The target is an RNA-binding S4 domain-containing protein from Petrotogaceae.

Target sequence (its residues carry no prefix): MRLDKFLMNSKIVKRRVLAHDLCEGGKVKKNEKILKPSYKLKENDLITIELANRVITIKIKENTSFEILKEHRK

Starting antibody Fv (heavy chain H:, light chain L:, each numbered sequentially): VH: QVQLQQSGAELVKPGASVKLSCKASGYAFSLLYLQWVKQRPGQGLEWIGEIARGTKLTNYNQKFKGKATLTVDTSSSTAYMQLSSLTSEDSAVYYCANLLVGFDYWGQGTTLTVSS VL: DVVMTQTPLSLPVSLGDQASISCRSSQSSKHLFGETFLHWYLQKPGQSPKLLIYKVSDRFSGVPDRFSGSGSGTDFTLKISRVEAEDLGVYFCSQYGPSYDTFGGGTKLEIK

In silico complex, binder last:
Amino acid sequence: MRLDKFLMNSKIVKRRVLAHDLCEGGKVKKNEKILKPSYKLKENDLITIELANRVITIKIKENTSFEILKEHRK
Amino acid sequence: QVQLQQSGAELVKPGASVKLSCKASGYAFSLLYLQWVKQRPGQGLEWIGEIARGTKLTNYNQKFKGKATLTVDTSSSTAYMQLSSLTSEDSAVYYCANLLVGFDYWGQGTTLTVSS
Amino acid sequence: DVVMTQTPLSLPVSLGDQASISCRSSQSSKHLFGETFLHWYLQKPGQSPKLLIYKVSDRFSGVPDRFSGSGSGTDFTLKISRVEAEDLGVYFCSQYGPSYDTFGGGTKLEIK
């Protein structure tokens, strides 16, 4: 699944344009690498997402579900 | 398997600084963050702060701002905590850990004794 | 800041007893999607803490099912259905807050 579609389907963002903006703004990373909206997620990817008021780290699960591993406010 | 190896015990005088180390080995992708925890004898655990391995961004418990400074050397997979202006209140065991949700990696602890 | 209060501070038991340890937070802490990051650890003498329960009720790998966690809001409980000698030590709750983490003061589980 594309990263931008995942961000919306998971309800981490409410609109696809916000998912695209996060990626283009360098707010979504894997192992220090900024991910493009078109990045195809893989099981066990560890993704850090900087939202407006918090930073989350997630692990990608089977069928592109996810588990939140860490969350803190900015 | 992931292991966190901490530096040895320290005996220091009040007013000094000390730098404690924590070396990670094993399956490295689970070490996105390293956290530090203080435990005084017979007392509870205090979370000091954390450092993100990749970005080197830090997050501190307000109580420890100005006391603790966290750094990381990614090439050696080693995290450091410097404690400054030491007092007897800083005498404790200090743990490094990776405590992401569902993770349980702790170092063996480093005993710091601040004595005149 | 969130304060975690554990009761009792000391819990003397006989082997085979049920034990119940309480953890109360000063504020309800909910994360994105309503998750509660409340965890329980056991620390045996001379050892680092070990994770027992995470996210209120999830047992960590290898933890016996005699350990169970429950609670919501600000009130949380760890239960041990039948205490064994290996269960003795100090139990800590922790809560990952939105800004940083806090630990409870500990509960010592010891033989009468």

All structures and binding effects here are computed predictions, not measurements.

Does predicted binding survive changing H:tyrosine 33 to histidine and H:phenylalanine 103 to leucine?

Result: No, it weakens. In the template (the best design so far, here the starting one), H:Tyr33 of CDR-H1 rests against Lys70, and H:Phe103 of CDR-H3 against Leu69. Smaller replacements may cover these strand residues less well, but the new design's placement is uncertain.

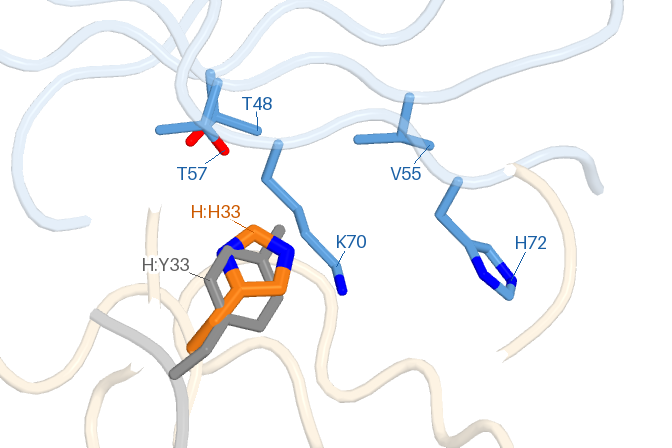
H:Tyr33 (gray, old) to histidine (orange, new), with target residues including Thr57 and Lys70 in blue. Each close-up shows one of several predicted models, with close polar atoms joined by dashes; a bond that most other predictions lack is treated as absent in the text.

What is your best estimate for binding after changing H:tyrosine 33 to serine and H:phenylalanine 103 to isoleucine?

Result: It weakens greatly, by this estimate. No reliable pose emerges. Serine offers little surface for the long Lys70 side chain, and isoleucine lacks the flat ring that met Leu69, so either could contribute.

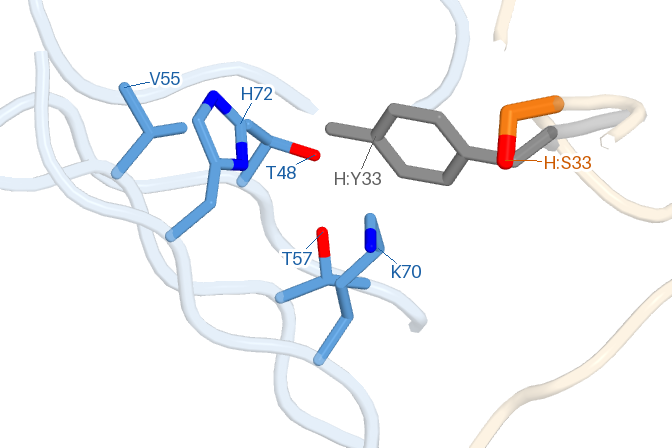
H:Tyr33 to serine, overlaid on the earlier pose, with Thr57 and Lys70.

How is predicted binding affected by changing L:leucine 32 to glutamine and L:tyrosine 54 to phenylalanine?

Result: Negatively. The template's L:Leu32, in CDR-L1, hydrogen-bonds to Glu71 through its backbone, while the framework residue L:Tyr54 only grazes Glu67. Glutamine keeps a backbone able to bond, so its polar side chain may be at issue, though the uncertain pose leaves this open.

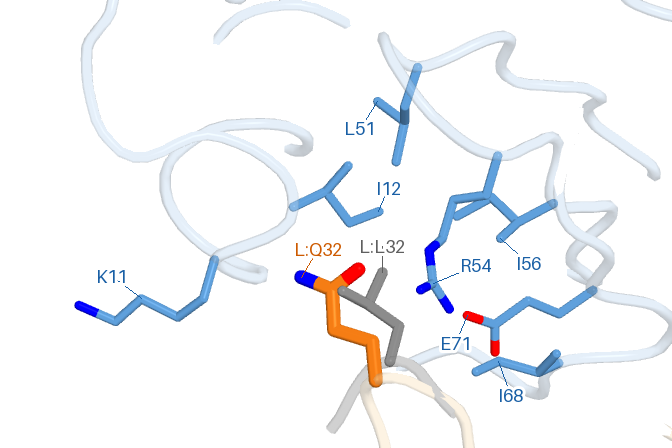
L:Leu32 to glutamine, with Arg54, Ile56, Ile68 and Glu71.

Does changing L:histidine 31 to arginine and L:phenylalanine 37 to glutamate affect binding?

Result: It seems to: predicted binding weakens sharply. These CDR-L1 residues originally lie against Glu71 and Ile68, respectively. Arginine could in principle pair with Glu71, but glutamate puts a charge where a ring met hydrophobic Ile68. That mismatch is plausible, with no dependable structure to confirm it.

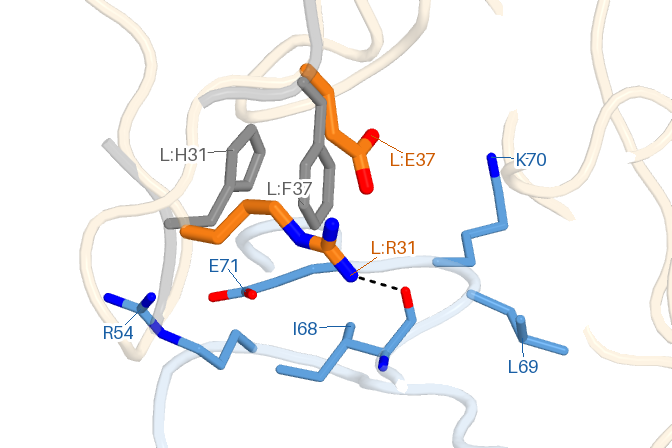
L:His31 to arginine and L:Phe37 to glutamate, with Ile68 and Glu71.

Does modelled binding survive changing H:tyrosine 33 to aspartate and L:histidine 31 to valine?

Result: No, it falls steeply. The rings that touched Lys70 and Glu71 are gone, and the antibody cannot be placed with confidence. Although aspartate could attract lysine, that apparently does not make up for what this pair removes.

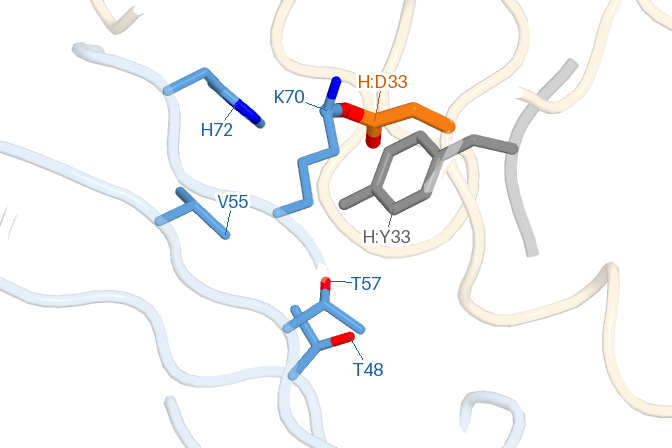
H:Tyr33 to aspartate, with Thr57, Lys70 and His72.

Would you estimate that changing L:leucine 32 to glycine and L:phenylalanine 33 to valine strengthens, weakens or preserves binding?

Result: It weakens it greatly, by this estimate. In the template, L:Phe33 of CDR-L1 nestles against Lys11, Ile12, Phe66 and Ile68. Valine probably cannot span this largely hydrophobic patch, and glycine may loosen the backbone that bonds to Glu71. The new pose is unresolved.

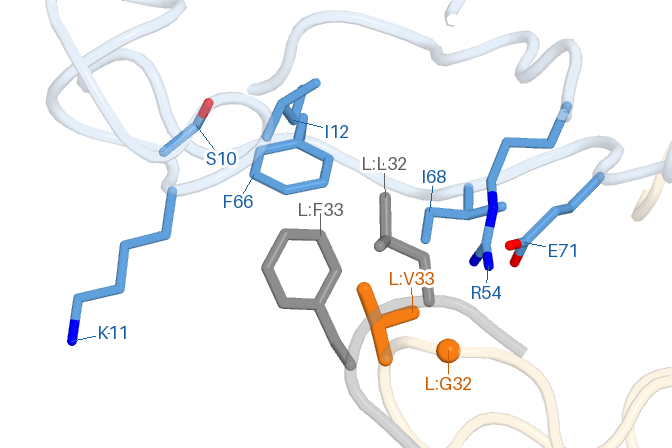
L:Leu32 to glycine and L:Phe33 to valine, with Lys11, Ile12, Phe66 and Ile68.

How is computed binding affected by changing H:leucine 32 to valine and H:arginine 53 to proline?

Result: Negatively. The shorter valine in CDR-H1 only brushes Leu46, where leucine packed, and proline in CDR-H2 gives up arginine's faint contact with Glu32. H:Ser30 now meets Glu32, and H:Leu31 meets Lys30 and Asn31, but these gains apparently fall short.

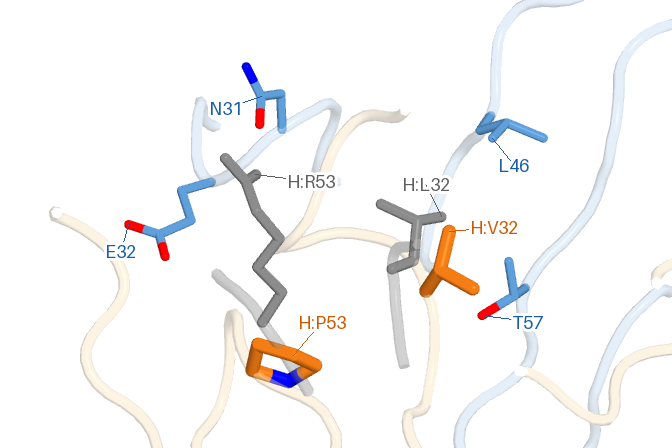
H:Leu32 to valine and H:Arg53 to proline, with Asn31, Glu32 and Leu46.

Can you tell me whether changing H:leucine 100 to alanine and L:lysine 55 to isoleucine affects binding?

Result: It seems to: predicted binding is much weaker. H:Leu100 of CDR-H3 normally sits against Leu69 and Lys70, and L:Lys55 of CDR-L2 forms a salt bridge with Glu67. Alanine has little reach and isoleucine no charge. Without a trustworthy pose, either loss could be responsible.

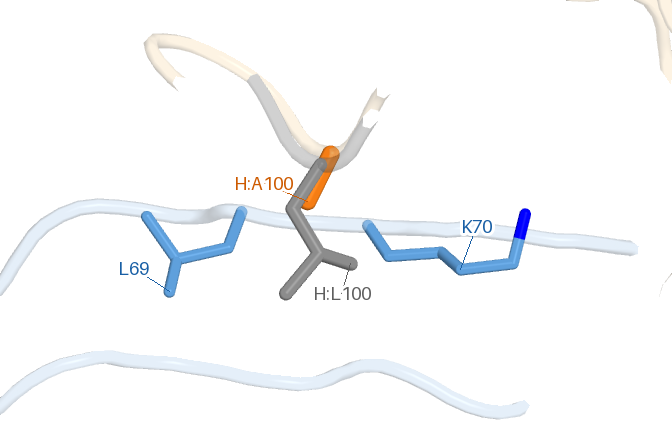
H:Leu100 to alanine, superimposed on the earlier pose, with Leu69 and Lys70.

Does predicted binding survive changing H:valine 101 to tyrosine and L:tyrosine 54 to phenylalanine?

Result: No, it drops markedly. The template's H:Val101, in CDR-H3, touches Leu69 and forms a backbone-to-backbone hydrogen bond with it. A bulky ring may obstruct so close an approach, whereas L:Tyr54, near Glu67, loses only a hydroxyl. The pose is too uncertain to check this.

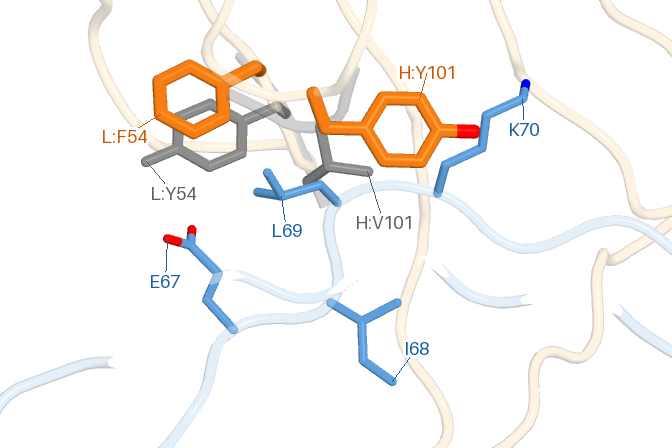
H:Val101 to tyrosine and L:Tyr54 to phenylalanine, with Glu67 and Leu69.

What is your best estimate for binding after changing L:glutamate 35 to asparagine and L:proline 98 to histidine?

Result: It strengthens, by this estimate, and this design becomes the template. Histidine in CDR-L3 keeps proline's packing and backbone hydrogen bond with Arg73. Asparagine in CDR-L1 grazes Ile68, where glutamate had no stable contact. Glu71 gains a hydrogen bond from L:His31 and packing from L:Leu32 and L:Tyr96, while H:Phe103 leaves Leu69. The closer fit around Glu71 may explain the gain, which belongs to the pair.

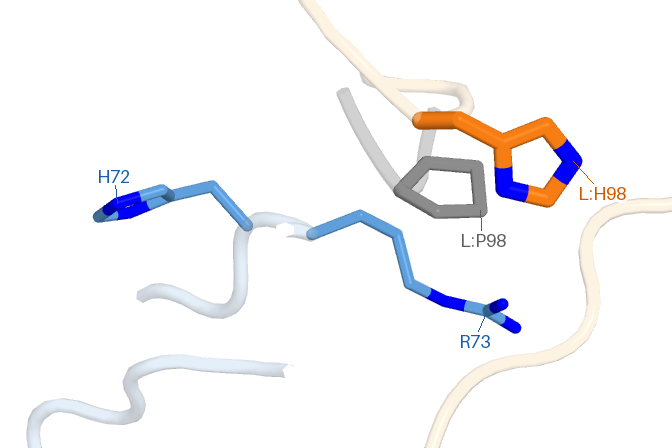
L:Pro98 to histidine, with His72 and Arg73.

How is modelled binding affected by changing L:leucine 32 to asparagine and L:tyrosine 96 to leucine?

Result: Negatively. Asparagine adds a hydrogen bond to Glu71 but gives up the template's packing against Arg54 and Ile56. In CDR-L3, leucine scarcely reaches Glu71, where tyrosine covered both it and His72. L:Phe33 also slips off Lys11 and Ile12. The lost packing seems to outweigh the polar gains, including a salt bridge from H:Arg53 to Glu32.

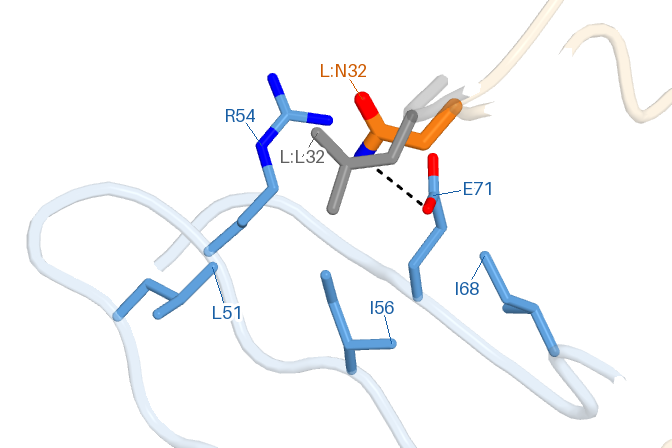
L:Leu32 to asparagine, with Arg54, Ile56 and Glu71.

Does changing L:lysine 30 to tyrosine, L:leucine 32 to tyrosine and L:tyrosine 54 to tryptophan affect binding?

Result: It seems to: computed binding weakens. L:Tyr32 newly reaches Leu51, Ile68 and the Ile12 backbone, and L:Trp54 leans on Glu67. However, L:Tyr30 in CDR-L1 loses lysine's backbone bond to Arg73, L:His98 also releases Arg73, and L:Tyr96 leaves His72. The added bulk may cost the hold on this end of the strand.

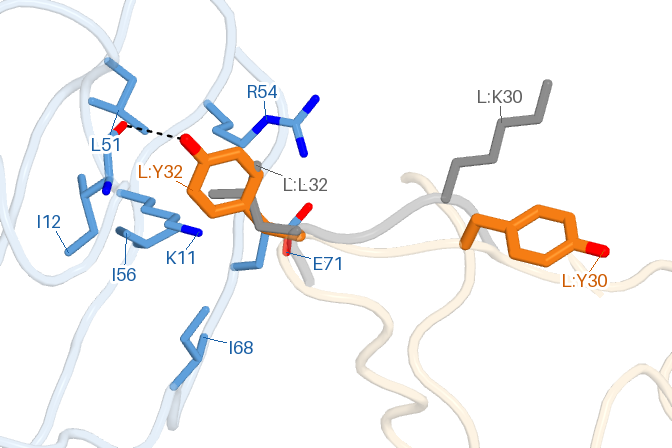
L:Lys30 and L:Leu32 to tyrosine, with Ile12, Leu51, Ile68 and Glu71.

Does predicted binding survive changing L:leucine 32 to threonine, L:phenylalanine 33 to alanine and L:histidine 98 to tryptophan?

Result: No, it weakens. Threonine hydrogen-bonds to Arg54 and Glu71 but leaves Ile56, while tryptophan retains Arg73 and adds packing on Glu71. Alanine abandons the whole patch that L:Phe33 covered, and L:His31 loses its bond to Glu71. The vacated hydrophobic surface is a likely cost, though not tested alone.

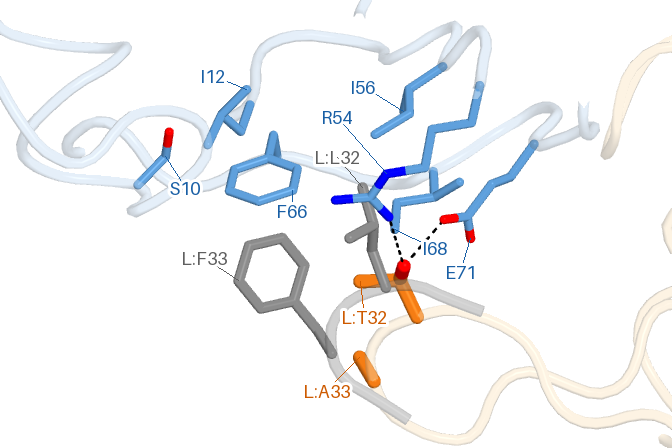
L:Leu32 to threonine and L:Phe33 to alanine, with Ile12, Arg54, Phe66 and Glu71.

Would you estimate that changing H:leucine 100 to tyrosine and L:phenylalanine 37 to leucine strengthens, weakens or preserves binding?

Result: It weakens it substantially, by this estimate. No convincing pose is found. Tyrosine may crowd leucine's place against Leu69 and Lys70, while L:Leu37 may cover Ile68 and Glu71 less fully than the ring did. Given the earlier alanine design, H:100 may need a medium-sized side chain.

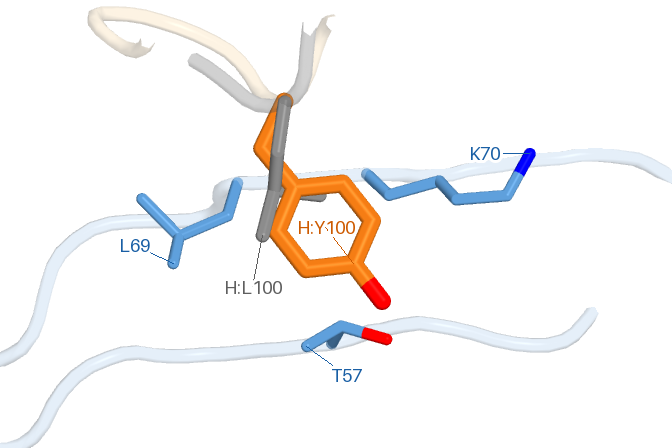
H:Leu100 to tyrosine, with Thr57, Leu69 and Lys70.

How is predicted binding affected by changing H:arginine 53 to threonine, H:lysine 56 to glycine and H:leucine 99 to asparagine?

Result: Positively, and this design is the new template. The CDR-H2 changes remove positive charges: arginine only skimmed Glu32, lysine had no lasting contact, and neither replacement engages the target. Asparagine in CDR-H3 lightly touches Lys70, which leucine did not. H:Leu31 gains Asn31 and H:Leu100 gains Thr57, while H:Leu32 leaves Leu46 and L:Tyr96 leaves Glu71. These mixed shifts do not clearly explain the improvement.

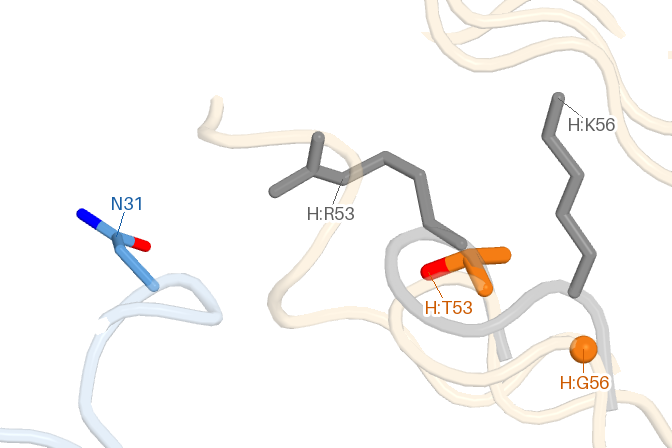
H:Arg53 to threonine and H:Lys56 to glycine, with Asn31.

Can you tell me whether changing H:threonine 55 to asparagine and H:valine 101 to alanine affects binding?

Result: It seems to: modelled binding improves, and both changes enter the template. Asparagine in CDR-H2 grazes Glu32, as threonine did. Alanine keeps the backbone bond and packing with Leu69, which L:Phe37 now also reaches. A small H:101 may let the loops settle closer, consistent with the earlier tyrosine design, although neither change is isolated.

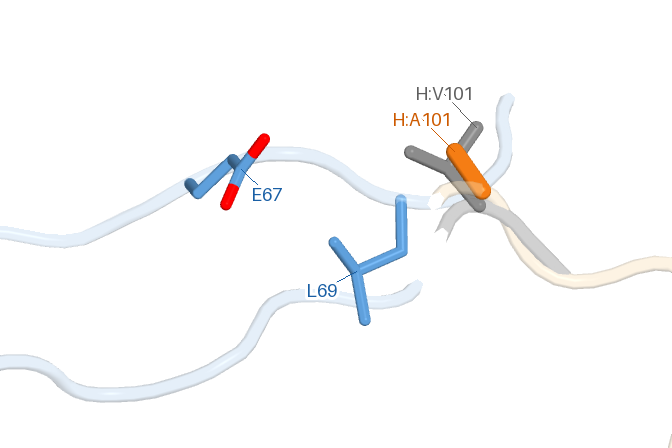
H:Val101 to alanine, with Glu67 and Leu69.

Does computed binding survive changing H:tyrosine 33 to tryptophan, L:histidine 31 to asparagine and L:asparagine 35 to isoleucine?

Result: No, it weakens sharply. Tryptophan keeps Lys70 and adds Val55 and His72, but loses the hydrogen bond tyrosine now makes to Thr57. L:Asn31 preserves histidine's contacts with Glu71, and L:Ile35 drops the slight contact with Ile68. Meanwhile, L:Leu32 loses Ile56 and Glu71, backbone bond included. The lost bonds may matter more than the larger ring's added surface.

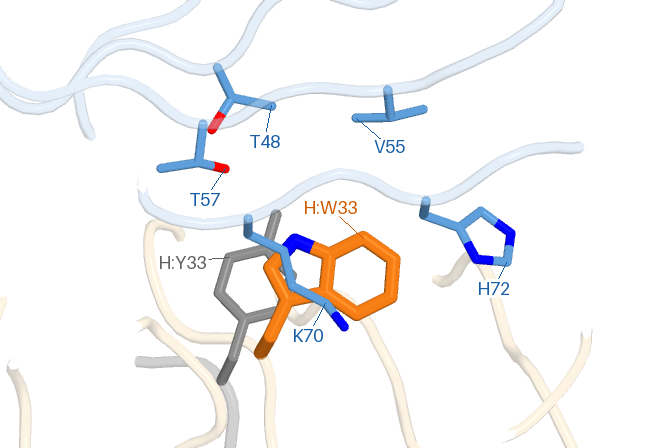
H:Tyr33 to tryptophan, with Val55, Thr57, Lys70 and His72.

The best design overall carries H:Thr53, H:Asn55, H:Gly56, H:Asn99, H:Ala101, L:Asn35 and L:His98. It is predicted to bind far better than the starting antibody, with a confidently modelled interface.

Final sequence: VH: QVQLQQSGAELVKPGASVKLSCKASGYAFSLLYLQWVKQRPGQGLEWIGEIATGNGLTNYNQKFKGKATLTVDTSSSTAYMQLSSLTSEDSAVYYCANNLAGFDYWGQGTTLTVSS VL: DVVMTQTPLSLPVSLGDQASISCRSSQSSKHLFGNTFLHWYLQKPGQSPKLLIYKVSDRFSGVPDRFSGSGSGTDFTLKISRVEAEDLGVYFCSQYGHSYDTFGGGTKLEIK

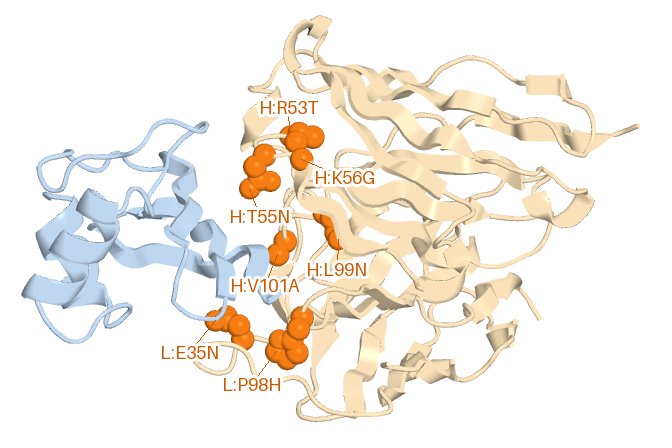
The final complex, with the target pale blue, the antibody pale orange and side chains that differ from the start as orange spheres.

The predictions favor a binder that follows the target's strand from Phe66 to Arg73, with backbone hydrogen bonds from H:Ala101 to Leu69, L:Leu32 to Glu71 and L:His98 to Arg73. Because changes came in groups, the side-chain preferences are inferences.

Aromatic rings suit L:33, against Lys11, Ile12, Phe66 and Ile68, and L:37, along Ile68 to Glu71. They also suit L:96, by Lys70 and His72, and H:103, which meets Leu46 and Leu69 in the final design. Leucine fits L:32, against Arg54, Ile56 and Ile68, and H:100, against Thr57, Leu69 and Lys70, while H:101 appears best kept small. Tyrosine at H:33 combines packing on Lys70 with a bond to Thr57, and histidine at L:31 bonds to Glu71. Salt bridges from H:Glu50 to Lys70 and L:Lys55 to Glu67 complete the core.

The predictions argue against shrinking the aromatic contacts, crowding H:100 or H:101, removing the charge at L:55, or trading hydrophobic packing for extra polar bonds.